Redesigning a helical minibinder against an archaeal sulfurase

The target was a sulfurase, or possibly one domain of it, from unclassified Euryarchaeota: MIDMSARVIGLFVSQGGVPKLPIDSLEVKKSGCFGDKQNDLKHHGGINKAVCILQNCIIEELQRKGHPITPGSTGENILIDGCEIGEICPGTIIKFEDLVIEITQDAPPCKTISESFKENQFNLISHKKYPNYTRWYGKVLQEGNITVDEKFELIS

The starting design was an 82-residue minibinder: QREREEDERAIARIEAEGAGMSSRRLAFFAQREYMLVYWAYLRRVRRERGRRATAEDRRRFENRPIAIEAERIERRLQREEQ

The two are predicted to dock like this:
Amino acid sequence: MIDMSARVIGLFVSQGGVPKLPIDSLEVKKSGCFGDKQNDLKHHGGINKAVCILQNCIIEELQRKGHPITPGSTGENILIDGCEIGEICPGTIIKFEDLVIEITQDAPPCKTISESFKENQFNLISHKKYPNYTRWYGKVLQEGNITVDEKFELIS
Amino acid sequence: QREREEDERAIARIEAEGAGMSSRRLAFFAQREYMLVYWAYLRRVRRERGRRATAEDRRRFENRPIAIEAERIERRLQREEQ
């Protein structure tokens, strides 16, 4: 079945973590995303934080409220659309054509992304303060390449 | 022509605003300018070609001056935070 709304709408990497810049495709390995330096050495994701995912509706809501947030500005690697807030939680499996990931935990915000928010309100994407309005870390169950506009399924 | 003018205006805004910004603030400002021009480009491709942008269309944008400038500013931030 074609889910006309469940798709990747953006992919992002950077040499320095945040903000990230868009790319058309992304190679995702169990250790992290190719070309994304935050997965390289120090406070990198490790196997349980190999990729960071955000739902586009969060960006849209924050933009409507006047925040300067843009796709990639909070450091997410994969921006998705077509699922409701609350449908993604730890244990959720996201299946792309080749890539399969399992959501492991929320990605707590910190001051490094404060420029994406009016008045530095980066805790607006804190899971602890606003359940499910957050970025998600995932671990890689099956490595693969992913492209912009690729469709996905949520499974449990 | 149109793309060159768009990029020149975006870069000029980055340069004008960036003189007093920290490297982190400049990187976010430049990324926002990039995304504004990029999404306008994607909308124009869809309108003019009747289809979503392809990987080739997106790669063409990566070679534009605004994209090169945003990446340069990002690399500067990375160096300064190392």
């Amino acid at each position: 079945m074609i889910d006309m709304s469940a798709r990747v709408i953006g992919l992002f990497v950077s040499q320095g973590g945040v903000p990230k810049l868009p790319i058309d495709s992304l190679e995702v390995k169990k250790s992290g995303c190719f070309g994304d330096k935050q997965n390289d050495l120090k406070h990198h994701g490790g196997i349980n934080k190999a990729v960071c995912i955000l739902q586009n509706c969060i960006i849209e809501e924050l933009q409507r409220k006047g925040h300067p947030i843009t796709p990639g500005s909070t450091g997410e690697n994969i921006l998705i659309d077509g699922c409701e807030i609350g449908e993604i939680c730890p244990g959720t499996i996201i299946k792309f054509e080749d890539l399969v990931i399992e959501i492991t935990q929320d990605a707590p915000p910190c001051k490094t992304i404060s420029e994406s928010f009016k008045e530095n309100q980066f805790n607006l994407i804190s899971h602890k303060k606003y359940p499910n309005y957050t970025r998600w870390y995932g671990k890689v169950l099956q490595e693969g390449n992913i492209t912009v506009d690729e469709k996905f399924e949520l499974i449990s | 022509q149109r793309e060159r003018e768009e990029d020149e205006r975006a870069i000029a805004r980055i340069e004008a605003e960036g003189a007093g910004m920290s490297s982190r603030r400049l990187a976010f400002f430049a990324q926002r300018e990039y995304m504004l021009v990029y999404w306008a480009y994607l909308r124009r491709v869809r309108r003019e070609r009747g289809r979503r942008a392809t990987a080739e269309d997106r790669r063409r944008f990566e070679n534009r001056p605004i994209a090169i400038e945003a990446e340069r500013i990002e690399r500067r931030l990375q160096r300064e935070e190392q």

The site consisted mostly of loops. Binder helix 2 lay across the target's V18 to P22 and P68 to S73, reaching T112 and E115 at one end. Helix 3 and the loop before it faced the target's D24, V148 and D149, while helix 4 ran beside the target's S14 to G16 and L21. Every structure and outcome here was computed, and none was measured. Each mutant was built on the running best, initially the starting design, and compared with it.

1. Binding was examined for the R25A/F28M/A53I mutant, and the predicted result was a large loss. In helix 2, R25 had rested against the target's E115, and F28 against its V18, P19, S73 and E115. Loop residue A53 had only grazed the target's D149. The mutant could not be placed with confidence, so its contacts were unknown. Giving up a flat ring and a long cationic side chain together may have loosened this end of the helix.

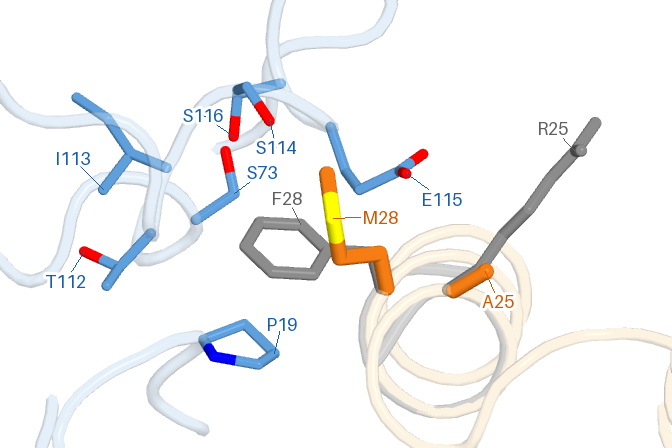
F28M and R25A are overlaid on the earlier pose near target P19, S73 and E115, with old side chains gray, new ones orange and target residues blue. Dashes in these pictures mark polar contacts in a single prediction; the discussion ignores those that don't recur across predictions.

2. Once R25K/Q31T/E71D was in the sequence, predicted affinity was much lower, with no reliable pose. Q31, midway along helix 2, had hydrogen-bonded to the target's T70 and the backbone of its K20 and P71. Short, branched threonine probably could not span that gap. It was not tested alone, though: lysine kept the charge at 25, and aspartate shortened a helix 4 residue that had just brushed target L21.

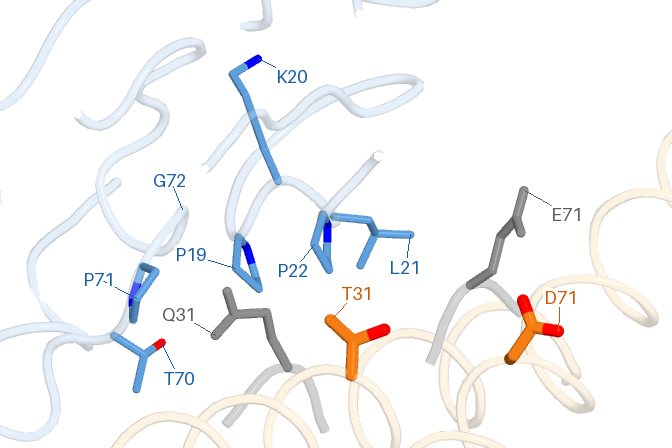
Q31T and E71D are shown with target K20, L21, T70 and P71.

3. Given Q31H/W39Y, the mutant was expected to fall far short of the running best in binding. Yet H31 kept the glutamine's hydrogen bonds, and Y39, farther along helix 2, leaned on target P71 as tryptophan had. R25 even gained a salt bridge to target E115. Packing was lost at target P19, L21 and S14, but these modest shifts did not readily explain so large a drop.

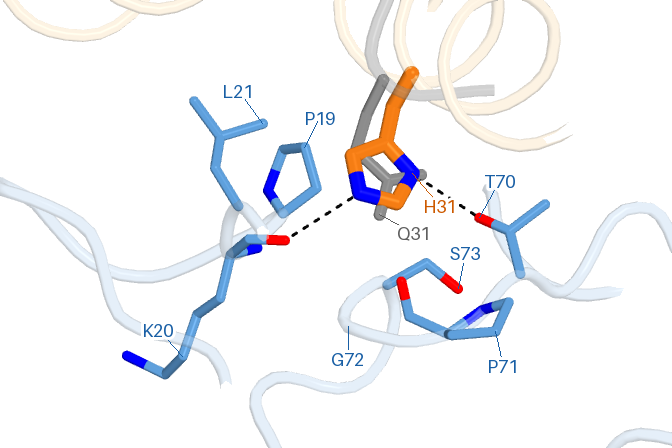
Q31H is shown among target P19, K20, T70, P71 and S73.

4. For the Y34L/R52Y/E74V mutant, predicted affinity fell sharply, and the binding geometry was uncertain. Y34 in helix 2 had covered the target's L21 and P22, loop residue R52 had paired with its D149, and E74 in helix 4 had hydrogen-bonded to its S14. An aromatic face, a salt bridge and a hydrogen bond were removed at once, so their costs could not be separated.

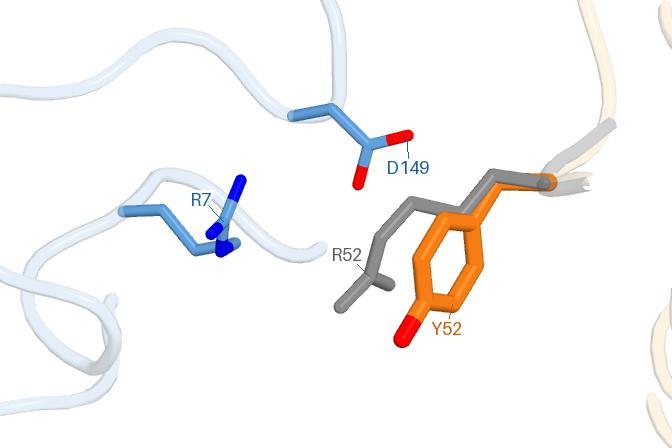
R52Y is overlaid on the earlier pose beside target R7 and D149.

5. The R58A/R59N/E74W mutant came next, and its computed binding showed a large loss. In helix 3, R58 had lain against the target's D24 and V148, and R59 had formed a salt bridge with that D24. No dependable pose emerged. Stripping positive charge from beside an acidic patch was a plausible cause, as was crowding the target's S14 loop with tryptophan.

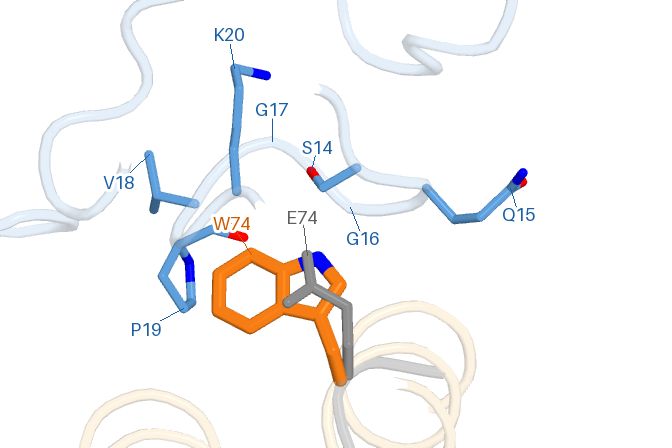
E74W is overlaid on the earlier pose alongside target S14 to K20.

6. With R52Q/A70G/L77V in place, affinity was predicted to be far lower, and the complex was poorly defined. Neutral glutamine could not reproduce R52's salt bridge to target D149. In helix 4, A70 had touched target L21, while L77 had skimmed target V18 and P19. Glycine and valine both favor helices less than the residues they replaced, so the fold may also have suffered.

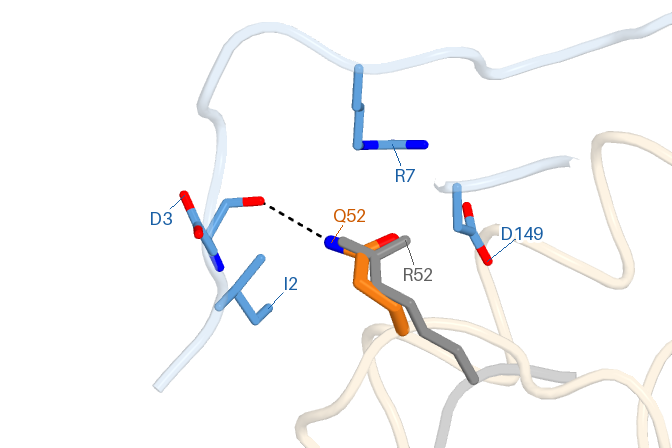
R52Q is shown with target D3, R7 and D149.

7. Given D57A alone, the mutant was expected to bind far less well than the running best, and it had no trustworthy pose. D57 had made no consistent contact with the target, so the interface offered no explanation. An aspartate near the start of a helix can stabilize its first turn, and this one may have helped hold helix 3 in shape.

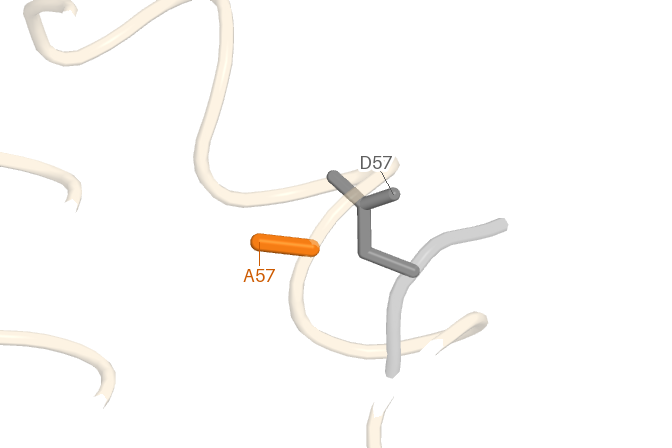
D57A is shown with no target residue close enough to be drawn.

8. For F28T/A55Y, modelled affinity dropped steeply, again without a settled pose. Threonine was probably too small to cover the surface that F28 had occupied between target P19 and E115. Meanwhile, a bulky tyrosine replaced a helix 3 alanine at the fringe of target D24. A gap at one position or crowding at the other could have been responsible.

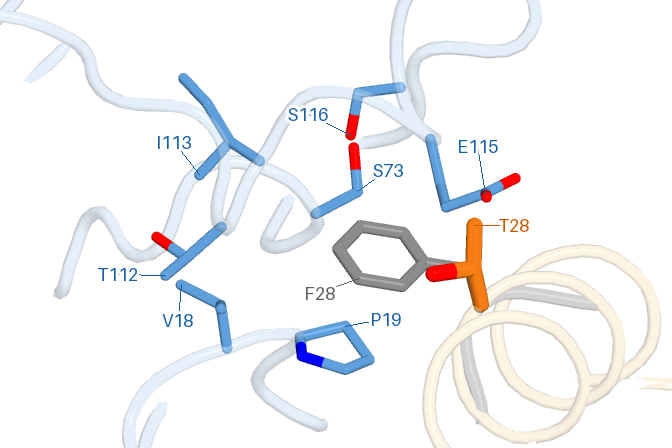
F28T is overlaid on the earlier pose near target V18, P19, S73 and E115.

9. Binding was assessed for M35N/E71V/E74D, and the prediction was a large loss. M35 in helix 2 had nestled against the target's P22, T70 and P71, a largely nonpolar patch that seemed ill suited to a short amide. Valine at 71 and aspartate at 74 also put weaker helix formers into helix 4. With no credible pose, these remained possibilities.

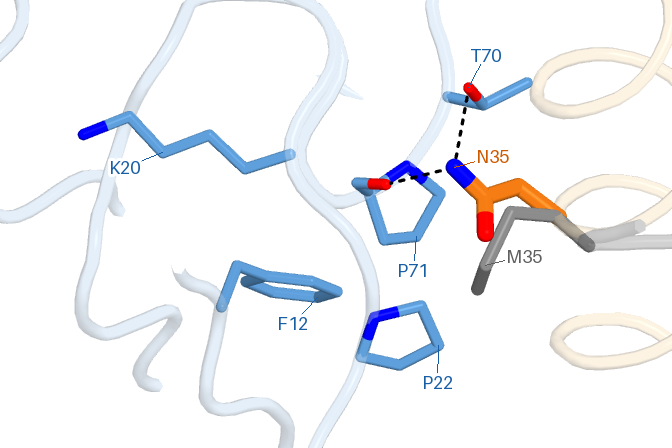
M35N is shown with target F12, P22, T70 and P71.

10. Once W39Y/E71Q/Q78H was in the sequence, predicted affinity was higher, and this mutant became the running best. Y39 stayed on target P71, while neutral Q71 settled against target L21, which glutamate had hardly reached. In helix 4, H78 kept the packing on target Q15 and G16 but lost the backbone hydrogen bond to Q15, which E74 took up in place of its bond to target S14. Removing a charge beside a leucine may have helped, although no mutation was isolated.

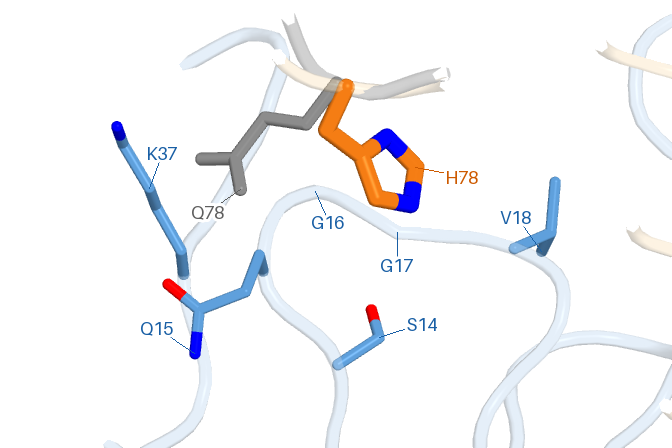
Q78H is shown beside target Q15, G16, G17 and V18.

11. Given A27S/F28M/R58K, the mutant was expected to trail the new running best by a wide margin, and its placement was unreliable. Serine put a hydroxyl where A27 in helix 2 had met target P19. Lysine kept the charge of R58 but lacked the broad guanidinium that had bridged target D24 and D149. This was also another loss involving F28, suggesting, without isolating, a need for its ring.

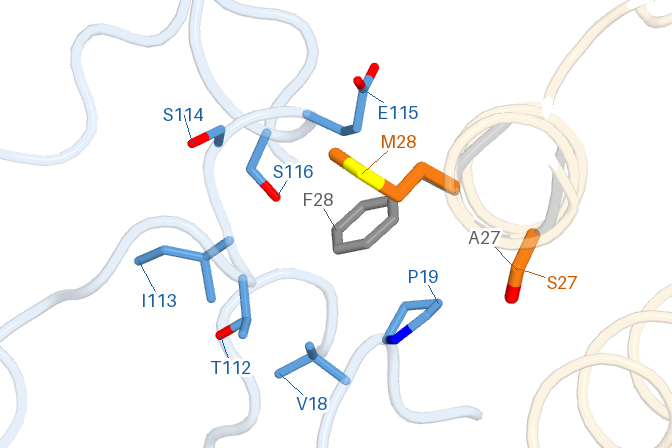
F28M and A27S are overlaid on the earlier pose near target V18, P19 and E115.

12. For the R25L/M35L mutant, computed affinity fell a long way, and no convincing pose was found. Leucine removed the positive charge next to target E115. At 35 it preserved nonpolar character, but its branched shape may have fitted between target P22 and P71 less well than flexible methionine.

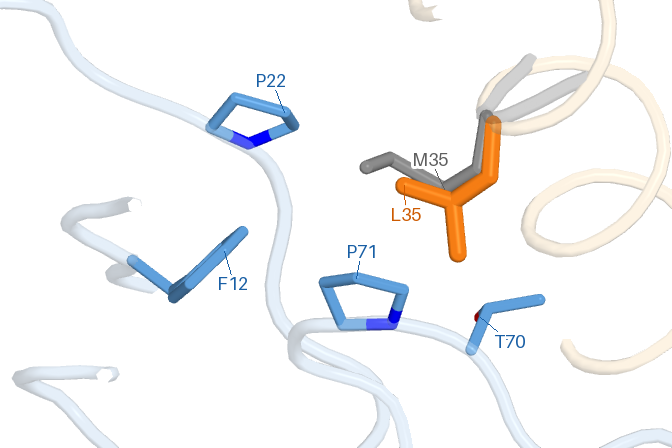
M35L is overlaid on the earlier pose with target F12, P22, T70 and P71.

13. Binding was examined for M35F/R59K/E74P, with a large loss as the predicted result. F35 reached target F12 but left target T70, and nearby Q31 lost its hydrogen bond to that threonine and its packing on target L21 and S73. The larger ring may have disturbed its neighbor. K59 gave up an already faint contact with target D24. P74 still touched target L21, but lost the bond to target Q15 and could have strained helix 4.

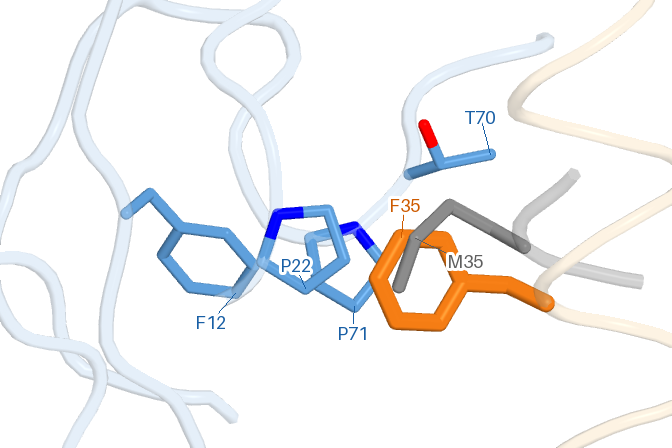
M35F is shown against target F12, P22, T70 and P71.

14. With E62Y/E74V in the sequence, predicted affinity was higher, and both mutations were carried forward. In helix 3, Y62 lay on the target's P22 and I23, replacing a glutamate that had sat near acidic target D24. V74 gave up target S14 and Q15 but kept target L21. Elsewhere, H78 gained a hydrogen bond to the backbone of target V18, and E81 gained one to target N39. Trading acids for hydrophobic surface probably suited this patch. Since E74V had also appeared in mutant 4, its accompanying mutations evidently mattered.

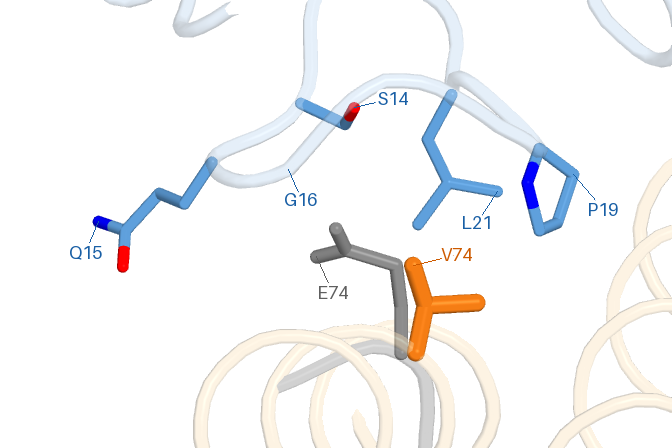
E74V is shown with target S14, Q15, P19 and L21.

15. Given A27G/H78I, the mutant was expected to bind much more weakly than the running best. G27 scarcely reached target P19. Isoleucine, with no polar side-chain atoms, lost H78's hydrogen bonds to the backbone of target G16 and V18. F28 also shifted from the target's V18 and P19 toward its P68 and S116, suggesting that the binder had slipped along the site.

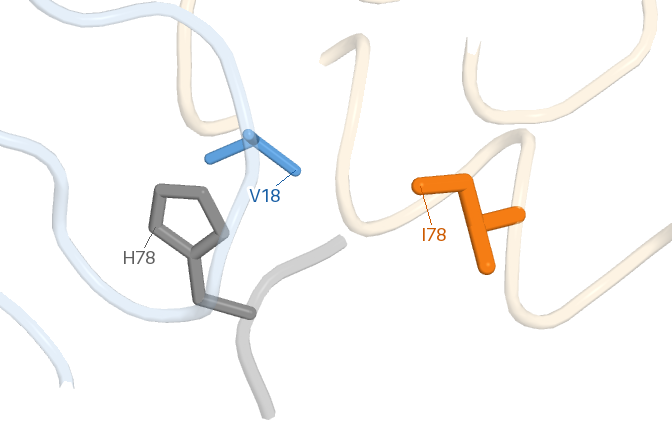
H78I is shown near target V18, with the old binder laid onto the new pose.

16. For the single mutant Q31H, predicted affinity rose, making it the running best. H31 kept the hydrogen bonds to target T70 and the K20 backbone, and gained packing on target G72 while releasing target L21 and the P71 backbone. Elsewhere, Y39 bonded to the backbone of target I9, and R75 met target L21. The rigid polar ring may have seated helix 2 better. The same mutation had been part of a large loss in mutant 3, so its value appeared to depend on the surrounding sequence.

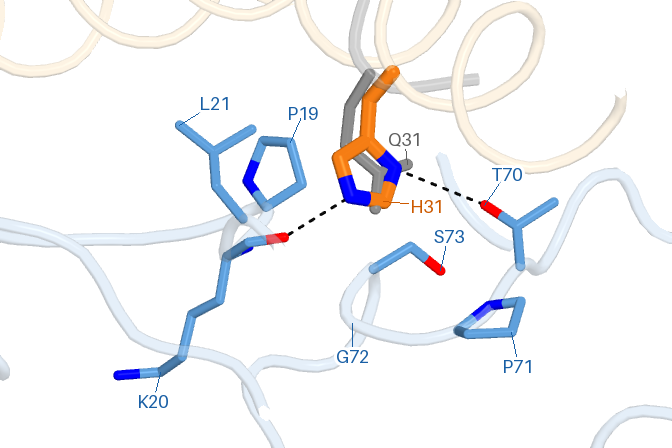
Q31H is shown with target P19, K20, T70, G72 and S73.

17. Binding was examined for R32A/L77T, and the predicted result was rough parity, so the running best stayed. Alanine in helix 2 surrendered most of R32's packing on target P68 and T70, though L36 picked up contact with that threonine and may have compensated. T77 lost only a glancing touch on target V18. Neither original side chain seemed essential.

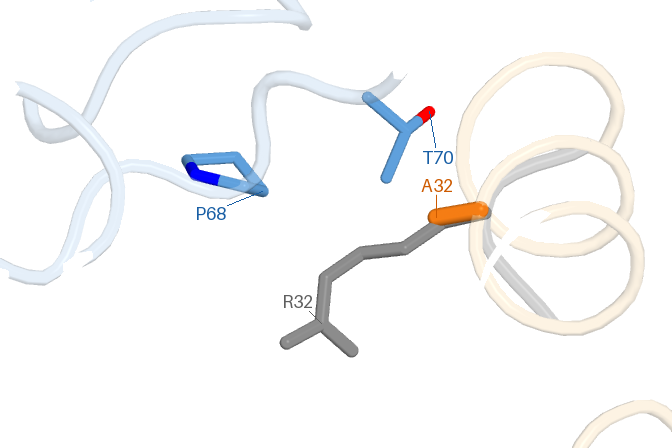
R32A is shown beside target P68 and T70.

18. Once Y39D/R52S/V74L was in the sequence, computed affinity was lower. D39 lost both the packing on target P71 and the bond to the backbone of target I9. S52 lost the salt bridges to target D3 and D149, which may have outweighed any relief from repulsion by target R7. L74 touched target P19 and L21 just as valine had, making the other mutations the likelier causes.

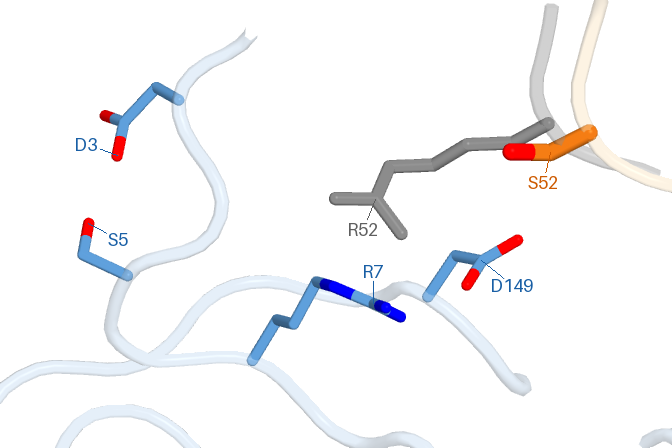
R52S is shown with target D3, S5, R7 and D149.

19. Given A55S/R58Q, the mutant was expected to roughly equal the running best in binding, and it was not kept. Q58 still lay against target D24 and V148 but lost the salt bridges to target D24 and D149. However, S55 hydrogen-bonded to that D24 and R59 formed a salt bridge with it, so neighboring residues apparently made up the difference.

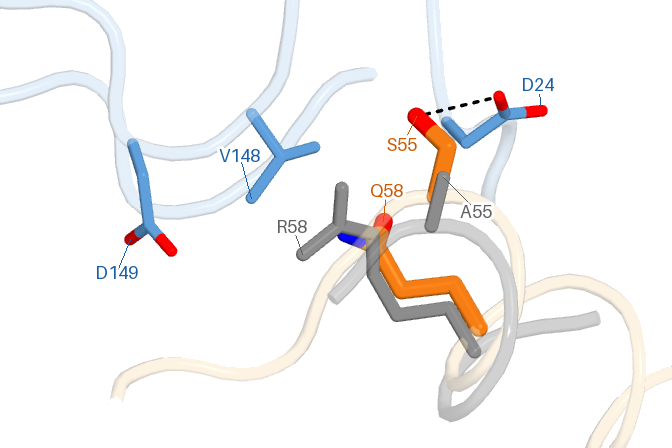
R58Q and A55S are shown with target D24, V148 and D149.

The best design overall was mutant 16, carrying Q31H/W39Y/E62Y/E71Q/E74V/Q78H. It had a confidently modelled interface and was predicted to bind far better than the starting design: QREREEDERAIARIEAEGAGMSSRRLAFFAHREYMLVYYAYLRRVRRERGRRATAEDRRRFYNRPIAIEAQRIVRRLHREEQ

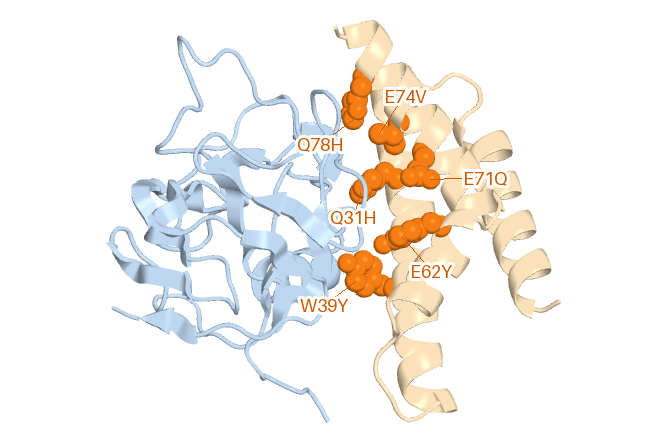
The final complex is shown with the target pale blue, the binder pale orange and side chains that differ from the start as orange spheres.

The predictions favored a binder anchored by helix 2, though most mutations came in groups, leaving individual preferences as inferences. That helix carried an aromatic F28 on target V18 and P19, a Y34 on target L21 and P22, and a flexible M35 between target P22 and P71. In the improved background, histidine at 31 suited target T70 and the K20 backbone, while Y39 offered a ring to target P71 and a hydroxyl within reach of target I9.

Around this core, the predictions favored uncharged residues at 62, 71 and 74, near the target's hydrophobic L21 to I23, and a polar ring at 78 for the exposed backbone of target G16 to P19. Arginines at 25, 52 and 58 matched the target's E115, D3, D149 and D24, although R58 could be spared when neighbors engaged D24. Positions 32 and 77 appeared tolerant. The changes to avoid were shrinking F28, replacing M35, putting threonine at 31, stripping the polar groups from 78 or the charge from 52, placing glycine or proline within the helices, and swapping D57 for alanine, even though it made no steady contact with the target.